Q: The target is a glutaredoxin domain-containing protein from Chloroflexota: MITVFTHPECEYSKMLIDDLEESGENFQNIDLLVDPEFWNSVENVCKGNRMTPLTVYEDGSHQVGYNGVASKF

The starting binder is a nanobody: EVQLVESGGGLVQPGGSLTLSCAASGFTLTNTFLAWYRQAPGKKRELVAGILYVPFFSYADSVKGRFTISRDNAKNSVYLQMNSLRAEDTAVYYCAAIRYDKRSGDRKFYWGQGTLVTVSS

The two are predicted to dock like this:
């Protein structure tokens, strides 16, 4: 199952969620406004930056951004 | 039916150590966000530590460097190693599994019954 870290103020997070739903992917969405303590997870792979979206694949690999772009907080 | 059962709580002196365990039944914890929460008397339940995979974890500031969350997917279990315990760590500790809604990110919690940790001289 894919895990995405998102923020409601991030348009790229919304676009990623829309794409994942349209493709029928099995995923979960961690909303960082709801769970701000999990910014630490994002910071751990973004050199301390708070960036969304962050995608974590089933094999544990990750990707920052949507089509090469991300929001920074 | 999903069940989480905590164990390992007890009375310990300041500076001591405890290991909490949480065993899941009724589902596999793989790819599930797992967490430990605690609730002291008269206070709200608060996050202690959470984990998906290394490096995707988080700790409350008050426990950083002292507590370590880990998971063993083969045993369908999550653990909390607590070192350098202080009186302020006294609380009921709850294991949680968290499912997030695809669209909204709304949380659905699966809670254990809790295990009491008392840190007192």
């Amino acid at each position: 199952m894919i895990t995405v870290f998102t923020h409601p103020e991030c348009e790229y997070s919304k676009m990623l969620i829309d794409d994942l739903e349209e493709s029928g992917e099995n995923f979960q969405n961690i909303d960082l406004l709801v769970d701000p303590e999990f910014w630490n997870s994002v910071e751990n792979v973004c050199k301390g930056n708070r960036m969304t979206p962050l995608t974590v694949y089933e094999d544990g690999s990750h990707q920052v951004g949507y089509n090469g772009v991300a929001s920074k907080f | 039916e999903v069940q989480l059962v905590e164990s390992g709580g007890g009375l310990v002196q300041p500076g001591g150590s405890l290991t909490l365990s949480c065993a899941a039944s009724g589902f596999t914890l793989t790819n599930t966000f797992l967490a430990w929460y605690r609730q002291a008397p008269g206070k709200k339940r608060e996050l202690v530590a959470g984990i998906l995979y290394v490096p995707f974890f988080s700790y409350a500031d008050s426990v950083k460097g002292r507590f370590t969350i880990s998971r063993d997917n083969a045993k369908n279990s999550v653990y909390l190693q607590m070192n350098s315990l202080r009186a302020e760590d006294t609380a009921v500790y709850y294991c949680a599994a968290i499912r997030y809604d695809k669209r909204s990110g709304d949380r659905k919690f699966y809670w254990g019954q809790g295990t009491l940790v008392t840190v007192s001289s």

How does it sit, numbering each chain sequentially rather than by an antibody scheme?

A: Phe33 in CDR1 lies against target Phe5, Ile30 and Phe38. CDR2 sets Phe56 into a largely hydrophobic patch and hydrogen-bonds around target Ser41. In CDR3, Arg103 forms salt bridges with target Asp18 and Glu21, and Arg107 with target Asp35. All structures and outcomes here are computed predictions, plausible but untested by experiment.

Q: What does Arg99Met do in CDR3?

A: It performs about like the parent, the best design so far, and is not kept. Arginine only grazes target Gln28 and methionine finds no lasting partner, so little seems at stake here.

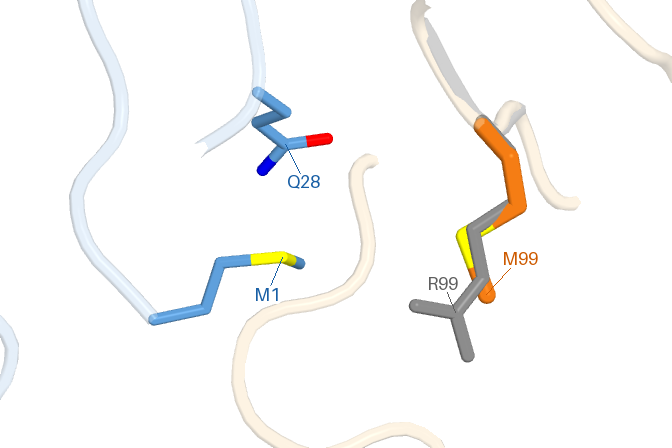
Arg99Met near target Met1 and Gln28, with the old side chain gray, the new one orange and target residues blue. Dashes in these pictures mark polar contacts in a single prediction; the discussion ignores those that don't recur across predictions.

Q: And Phe33Ala in CDR1?

A: It underperforms in silico. Alanine removes the ring lying against target Phe5, Ile30 and Phe38, and the binder can no longer be placed reliably. A methyl group is probably too small to cover that hydrophobic surface.

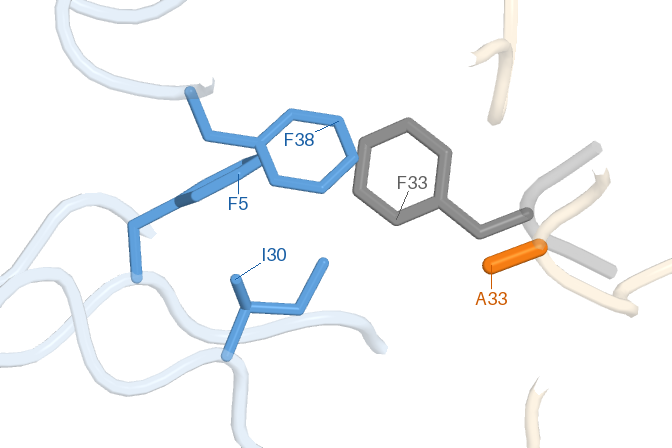
Phe33Ala with target Phe5, Ile30 and Phe38.

Q: What about Lys102Arg in CDR3?

A: The result is a tie, so lysine stays. Both residues touch target Phe27 and bond through their backbone to target Asn29. Arginine adds a salt bridge to target Glu21 and a hydrogen bond to the target's Glu25 backbone, without evident benefit.

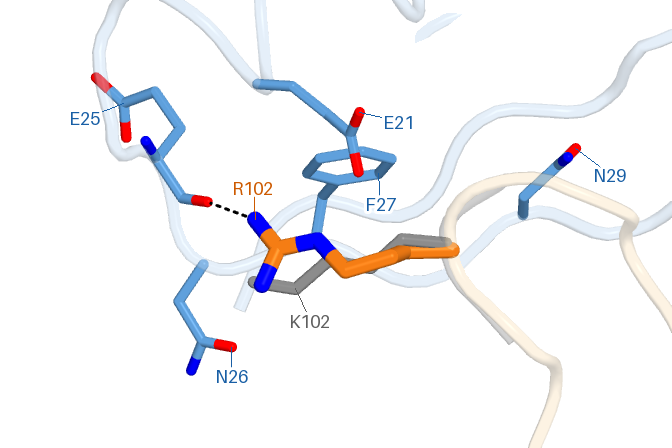
Lys102Arg with target Glu21, Glu25, Phe27 and Asn29.

Q: How does Ser58Asp fare in CDR2?

A: It underperforms the parent, leaving the binding geometry uncertain. Serine touches target Phe38 and hydrogen-bonds to the target's Asn40 and Glu37 backbone. A larger, negative side chain may fit poorly so near that glutamate.

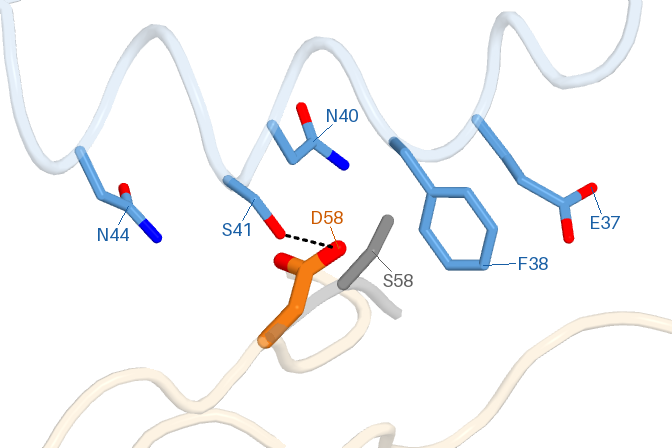
Ser58Asp with target Glu37, Phe38, Asn40 and Ser41.

Q: And Ile98Gln in CDR3?

A: This also underperforms, with no dependable placement. Isoleucine only brushes target Gln28, so its contacts do not explain the loss. It may help support the binder's own loop.

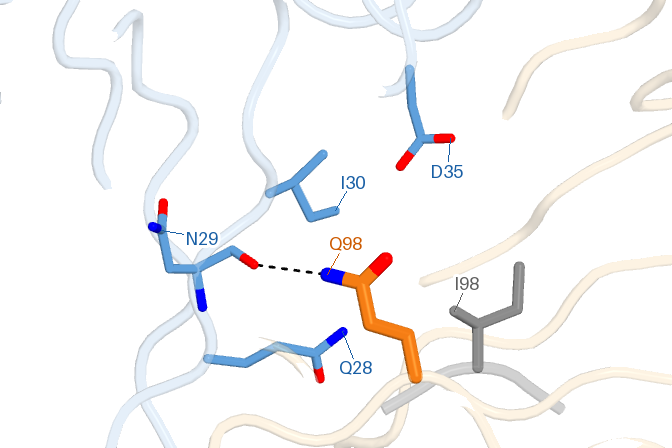
Ile98Gln near target Gln28, Asn29 and Ile30.

Q: What comes of Tyr53Arg in CDR2?

A: It outperforms in silico and becomes the parent. Tyrosine rests against target Val56 and Gly60; arginine keeps the latter contact and hydrogen-bonds to the target's Glu58 backbone, a suitable partner for a long donor side chain. Binder Phe57 and Ser58 gain bonds to target Asn44 and Ser41 respectively, which may contribute, though Ser58 loses its bond to target Asn40.

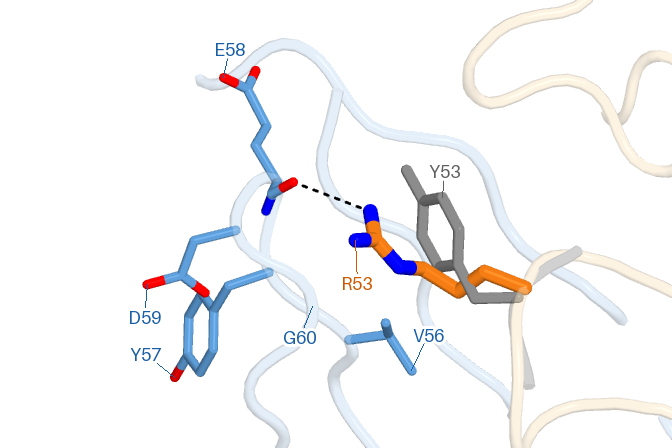
Tyr53Arg with target Val56, Glu58 and Gly60.

Q: How about Phe33Arg?

A: It underperforms the new parent by a wide margin. The ring contacts target Ile30 and Phe38, whereas arginine yields no trustworthy complex. Burying a charge against those nonpolar residues is probably costly.

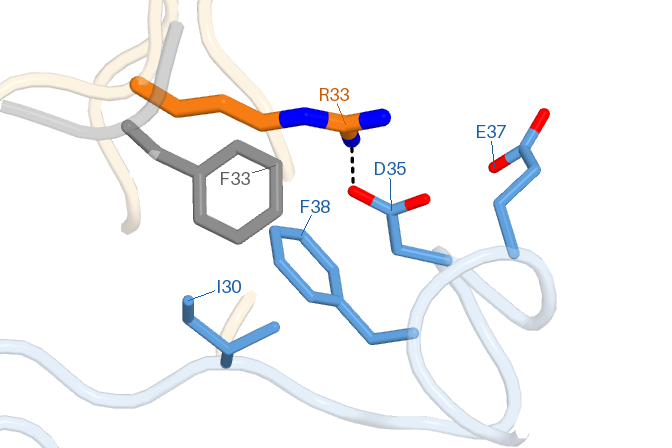
Phe33Arg with target Ile30, Asp35, Glu37 and Phe38.

Q: And Phe56Asp in CDR2?

A: This underperforms severely, and the binder's position becomes unclear. Phenylalanine nestles among target Ser41, Val45, Leu54, Val56 and His62. Aspartate likely gives up that packing while bringing charge to a mostly oily site.

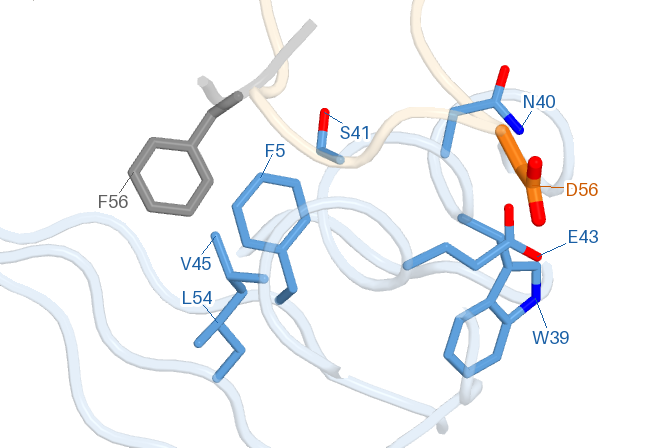
Phe56Asp, laid onto the earlier design's pose, with target Ser41, Val45 and Leu54.

Q: What does Pro55Gly do next door?

A: It heavily underperforms, with no reliable arrangement predicted. Proline bonds to target Asn44 through its backbone, which glycine could also do. The loss may instead reflect the ring's role in shaping CDR2.

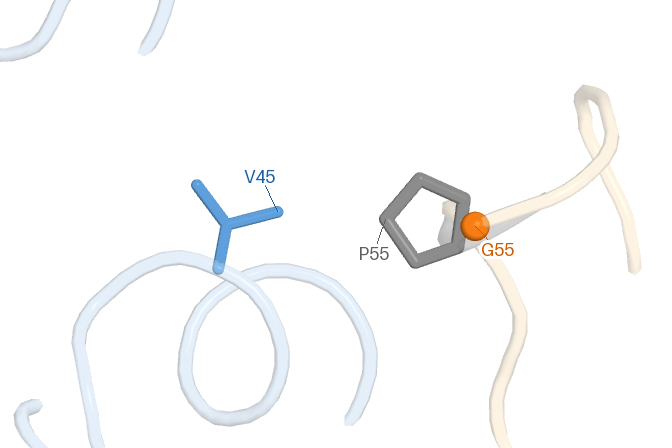
Pro55Gly near target Val45.

Q: And Phe57Thr in the same loop?

A: Threonine outperforms the parent and is carried forward. Both residues make the same backbone hydrogen bonds to target Ser41 and Asn44, so the contacts leave the gain unexplained. A small polar side chain may simply suit these polar surroundings.

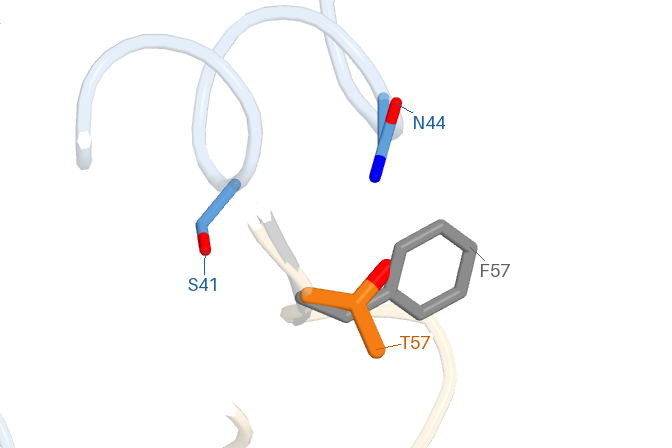
Phe57Thr with target Ser41 and Asn44.

Q: What happens with Ser104His in CDR3?

A: This edit outperforms in silico and joins the parent. Serine hardly reaches target Asn29 and Asp31, while the larger histidine lies against Asp31 and hydrogen-bonds to it, a plausible source of the gain. Binder Thr57, Ile98 and Asp101 also gain contacts with target Asn44, Phe38 and Asn29 respectively, while binder Ser58 loses its bond to target Glu37.

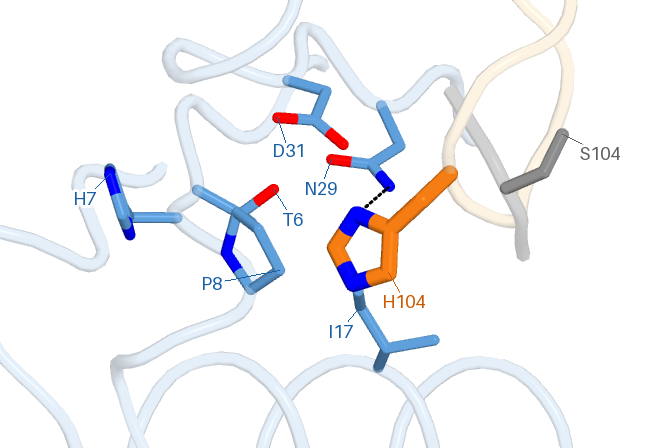
Ser104His with target His7, Pro8, Asn29 and Asp31.

Q: How does Phe56Gly fare?

A: It underperforms by a large margin and cannot be placed with confidence. Glycine has no side chain to cover target Val45, Leu54 and Val56. Together with the aspartate trial, this suggests that losing the ring is damaging even without added charge.

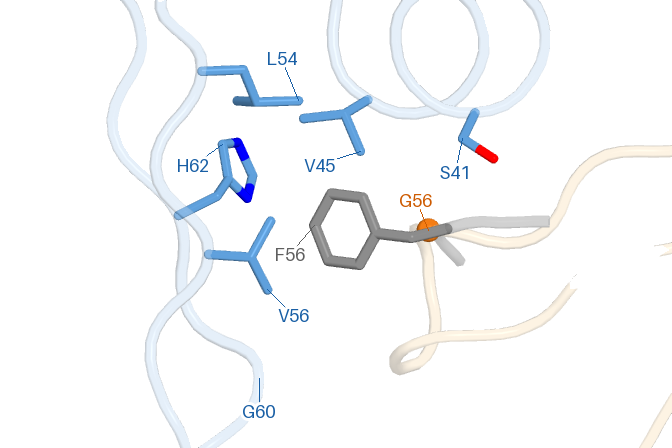
Phe56Gly with target Val45, Leu54, Val56 and His62.

Q: And Pro55Thr?

A: The variant greatly underperforms. Proline's backbone bond to target Asn44 disappears, and threonine instead skims target Asp59 and Gly60. Binder Thr57 loses its backbone bonds to target Ser41, and new contacts elsewhere suggest a shifted binder. As with glycine, the loop may miss proline's constraint.

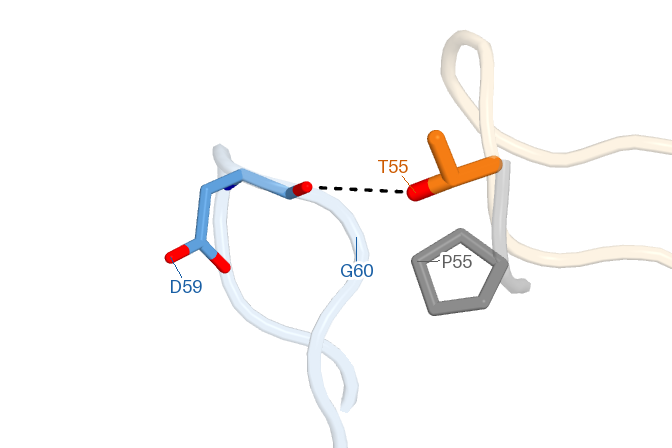
Pro55Thr, with the old binder laid onto the new pose, near target Asp59 and Gly60.

Q: What about Ser58Gly?

A: It comes out level, so serine stays. Serine hydrogen-bonds to target Phe38 and Ser41 and touches Asn40, while glycine makes only glancing contact. New bonds from binder Thr57 to target Asn40 may compensate. The earlier aspartate therefore probably suffers from its charge or bulk.

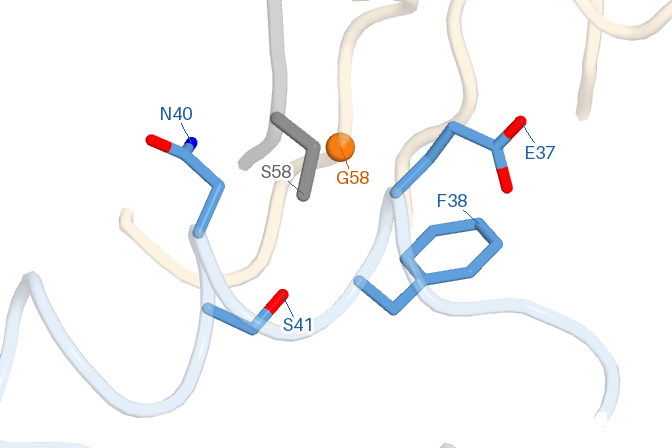
Ser58Gly with target Glu37, Phe38, Asn40 and Ser41.

Q: What does Asp101Ser do in CDR3?

A: It outperforms the parent and is kept. Either residue pairs backbone to backbone with target Asn29, but binder His104 now also touches target His7, Pro8 and Ile17, while binder Arg107 loses packing against target Asp35. The benefit looks indirect, perhaps from a resettled loop or less negative charge near an acidic target.

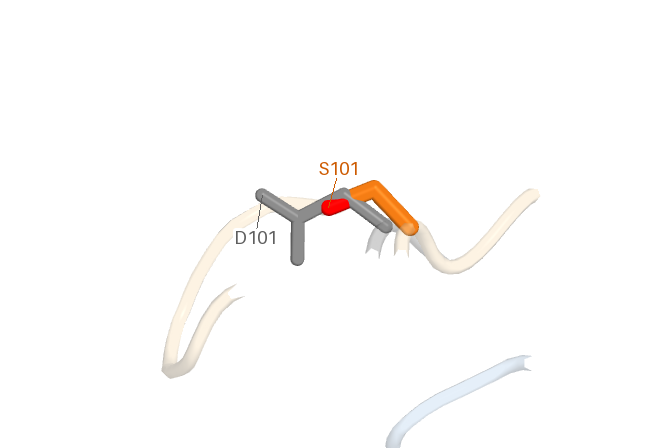
Asp101Ser, with no target residue close enough to be drawn.

Q: And Phe33Tyr?

A: Performance is essentially unchanged, and phenylalanine stays. Tyrosine preserves the packing on target Phe5, Ile30 and Phe38 and adds a hydrogen bond to target Ser41, while binder Ser58 loses one to that residue. Set beside alanine and arginine, this points to the aromatic ring as what matters.

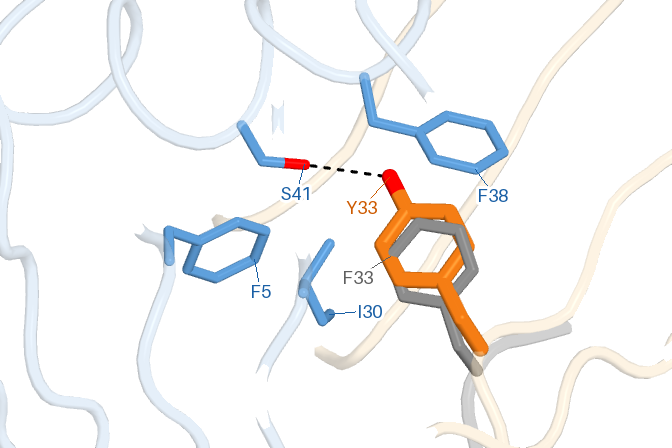
Phe33Tyr with target Phe5, Ile30, Phe38 and Ser41.

Q: How does Arg107Tyr fare in CDR3?

A: It underperforms sharply in silico, leaving no credible docking arrangement. Arginine leans on target Val34 and forms a salt bridge with target Asp35. Neutral tyrosine cannot replace that charge pairing, which likely accounts for the loss.

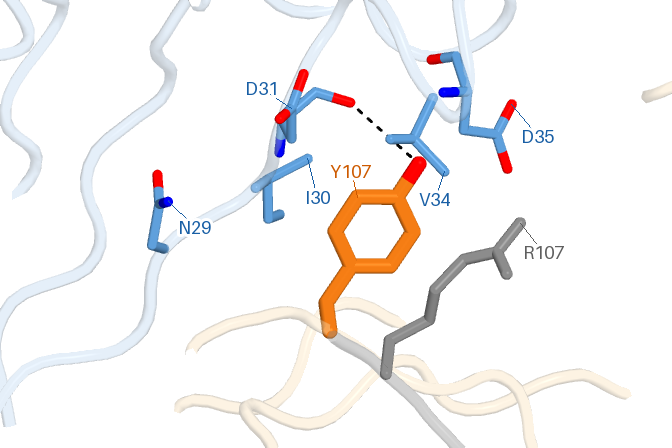
Arg107Tyr with target Asp31, Val34 and Asp35.

Q: And His104Met?

A: It roughly matches the parent, which keeps histidine. Both touch target His7, Pro8 and Ile17. Methionine trades the hydrogen bonds to target Asn29 and Asp31 for contact with target Ser13 and Lys14, apparently an even exchange.

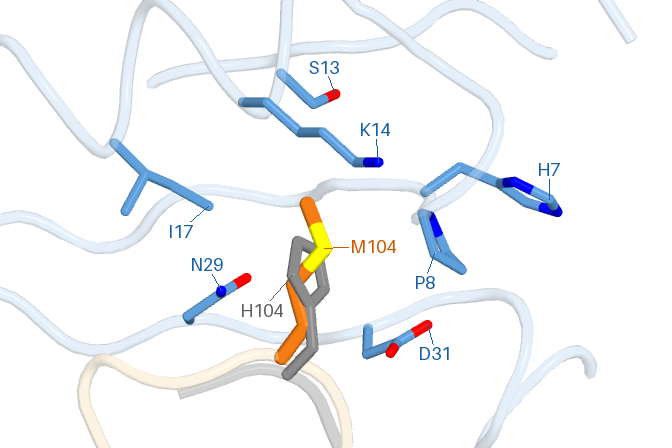
His104Met with target His7, Pro8, Ser13, Lys14, Ile17 and Asp31.

Q: Which design is best overall?

A: The one carrying Tyr53Arg, Phe57Thr, Asp101Ser and Ser104His. It far outperforms the start in silico, and its interface is predicted with confidence.

Its sequence is: EVQLVESGGGLVQPGGSLTLSCAASGFTLTNTFLAWYRQAPGKKRELVAGILRVPFTSYADSVKGRFTISRDNAKNSVYLQMNSLRAEDTAVYYCAAIRYSKRHGDRKFYWGQGTLVTVSS

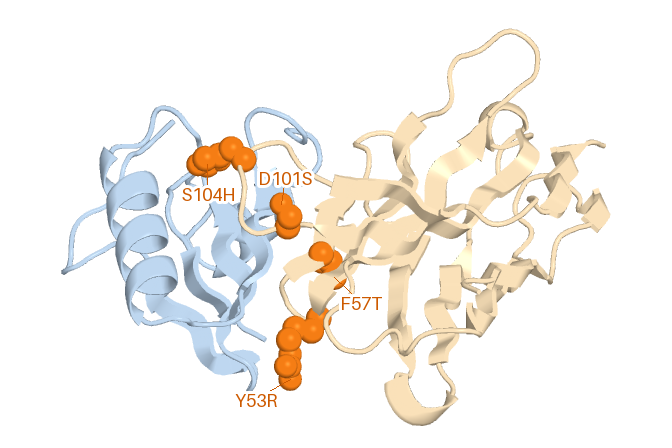
The whole final complex, with the target pale blue, the binder pale orange and side chains that differ from the start as orange spheres.

Q: What does this target want from a binder?

A: The predictions favor aromatic anchors: phenylalanine or tyrosine at binder position 33 against target Phe5, Ile30 and Phe38, and phenylalanine at 56 against target Val45, Leu54 and Val56. They also favor binder Pro55, probably for loop shape, and Arg107 opposite target Asp35.

Around those, they prefer a binder with arginine at 53 to reach the target backbone, threonine at 57, serine at 101, and histidine or methionine at 104 to reach target His7, Pro8 and Ile17. Small, neutral serine or glycine suits binder position 58.

They disfavor stripping either anchor of its ring or making it charged, replacing the binder's Pro55, exchanging its Arg107 for tyrosine, and placing aspartate at 58 or glutamine at 98.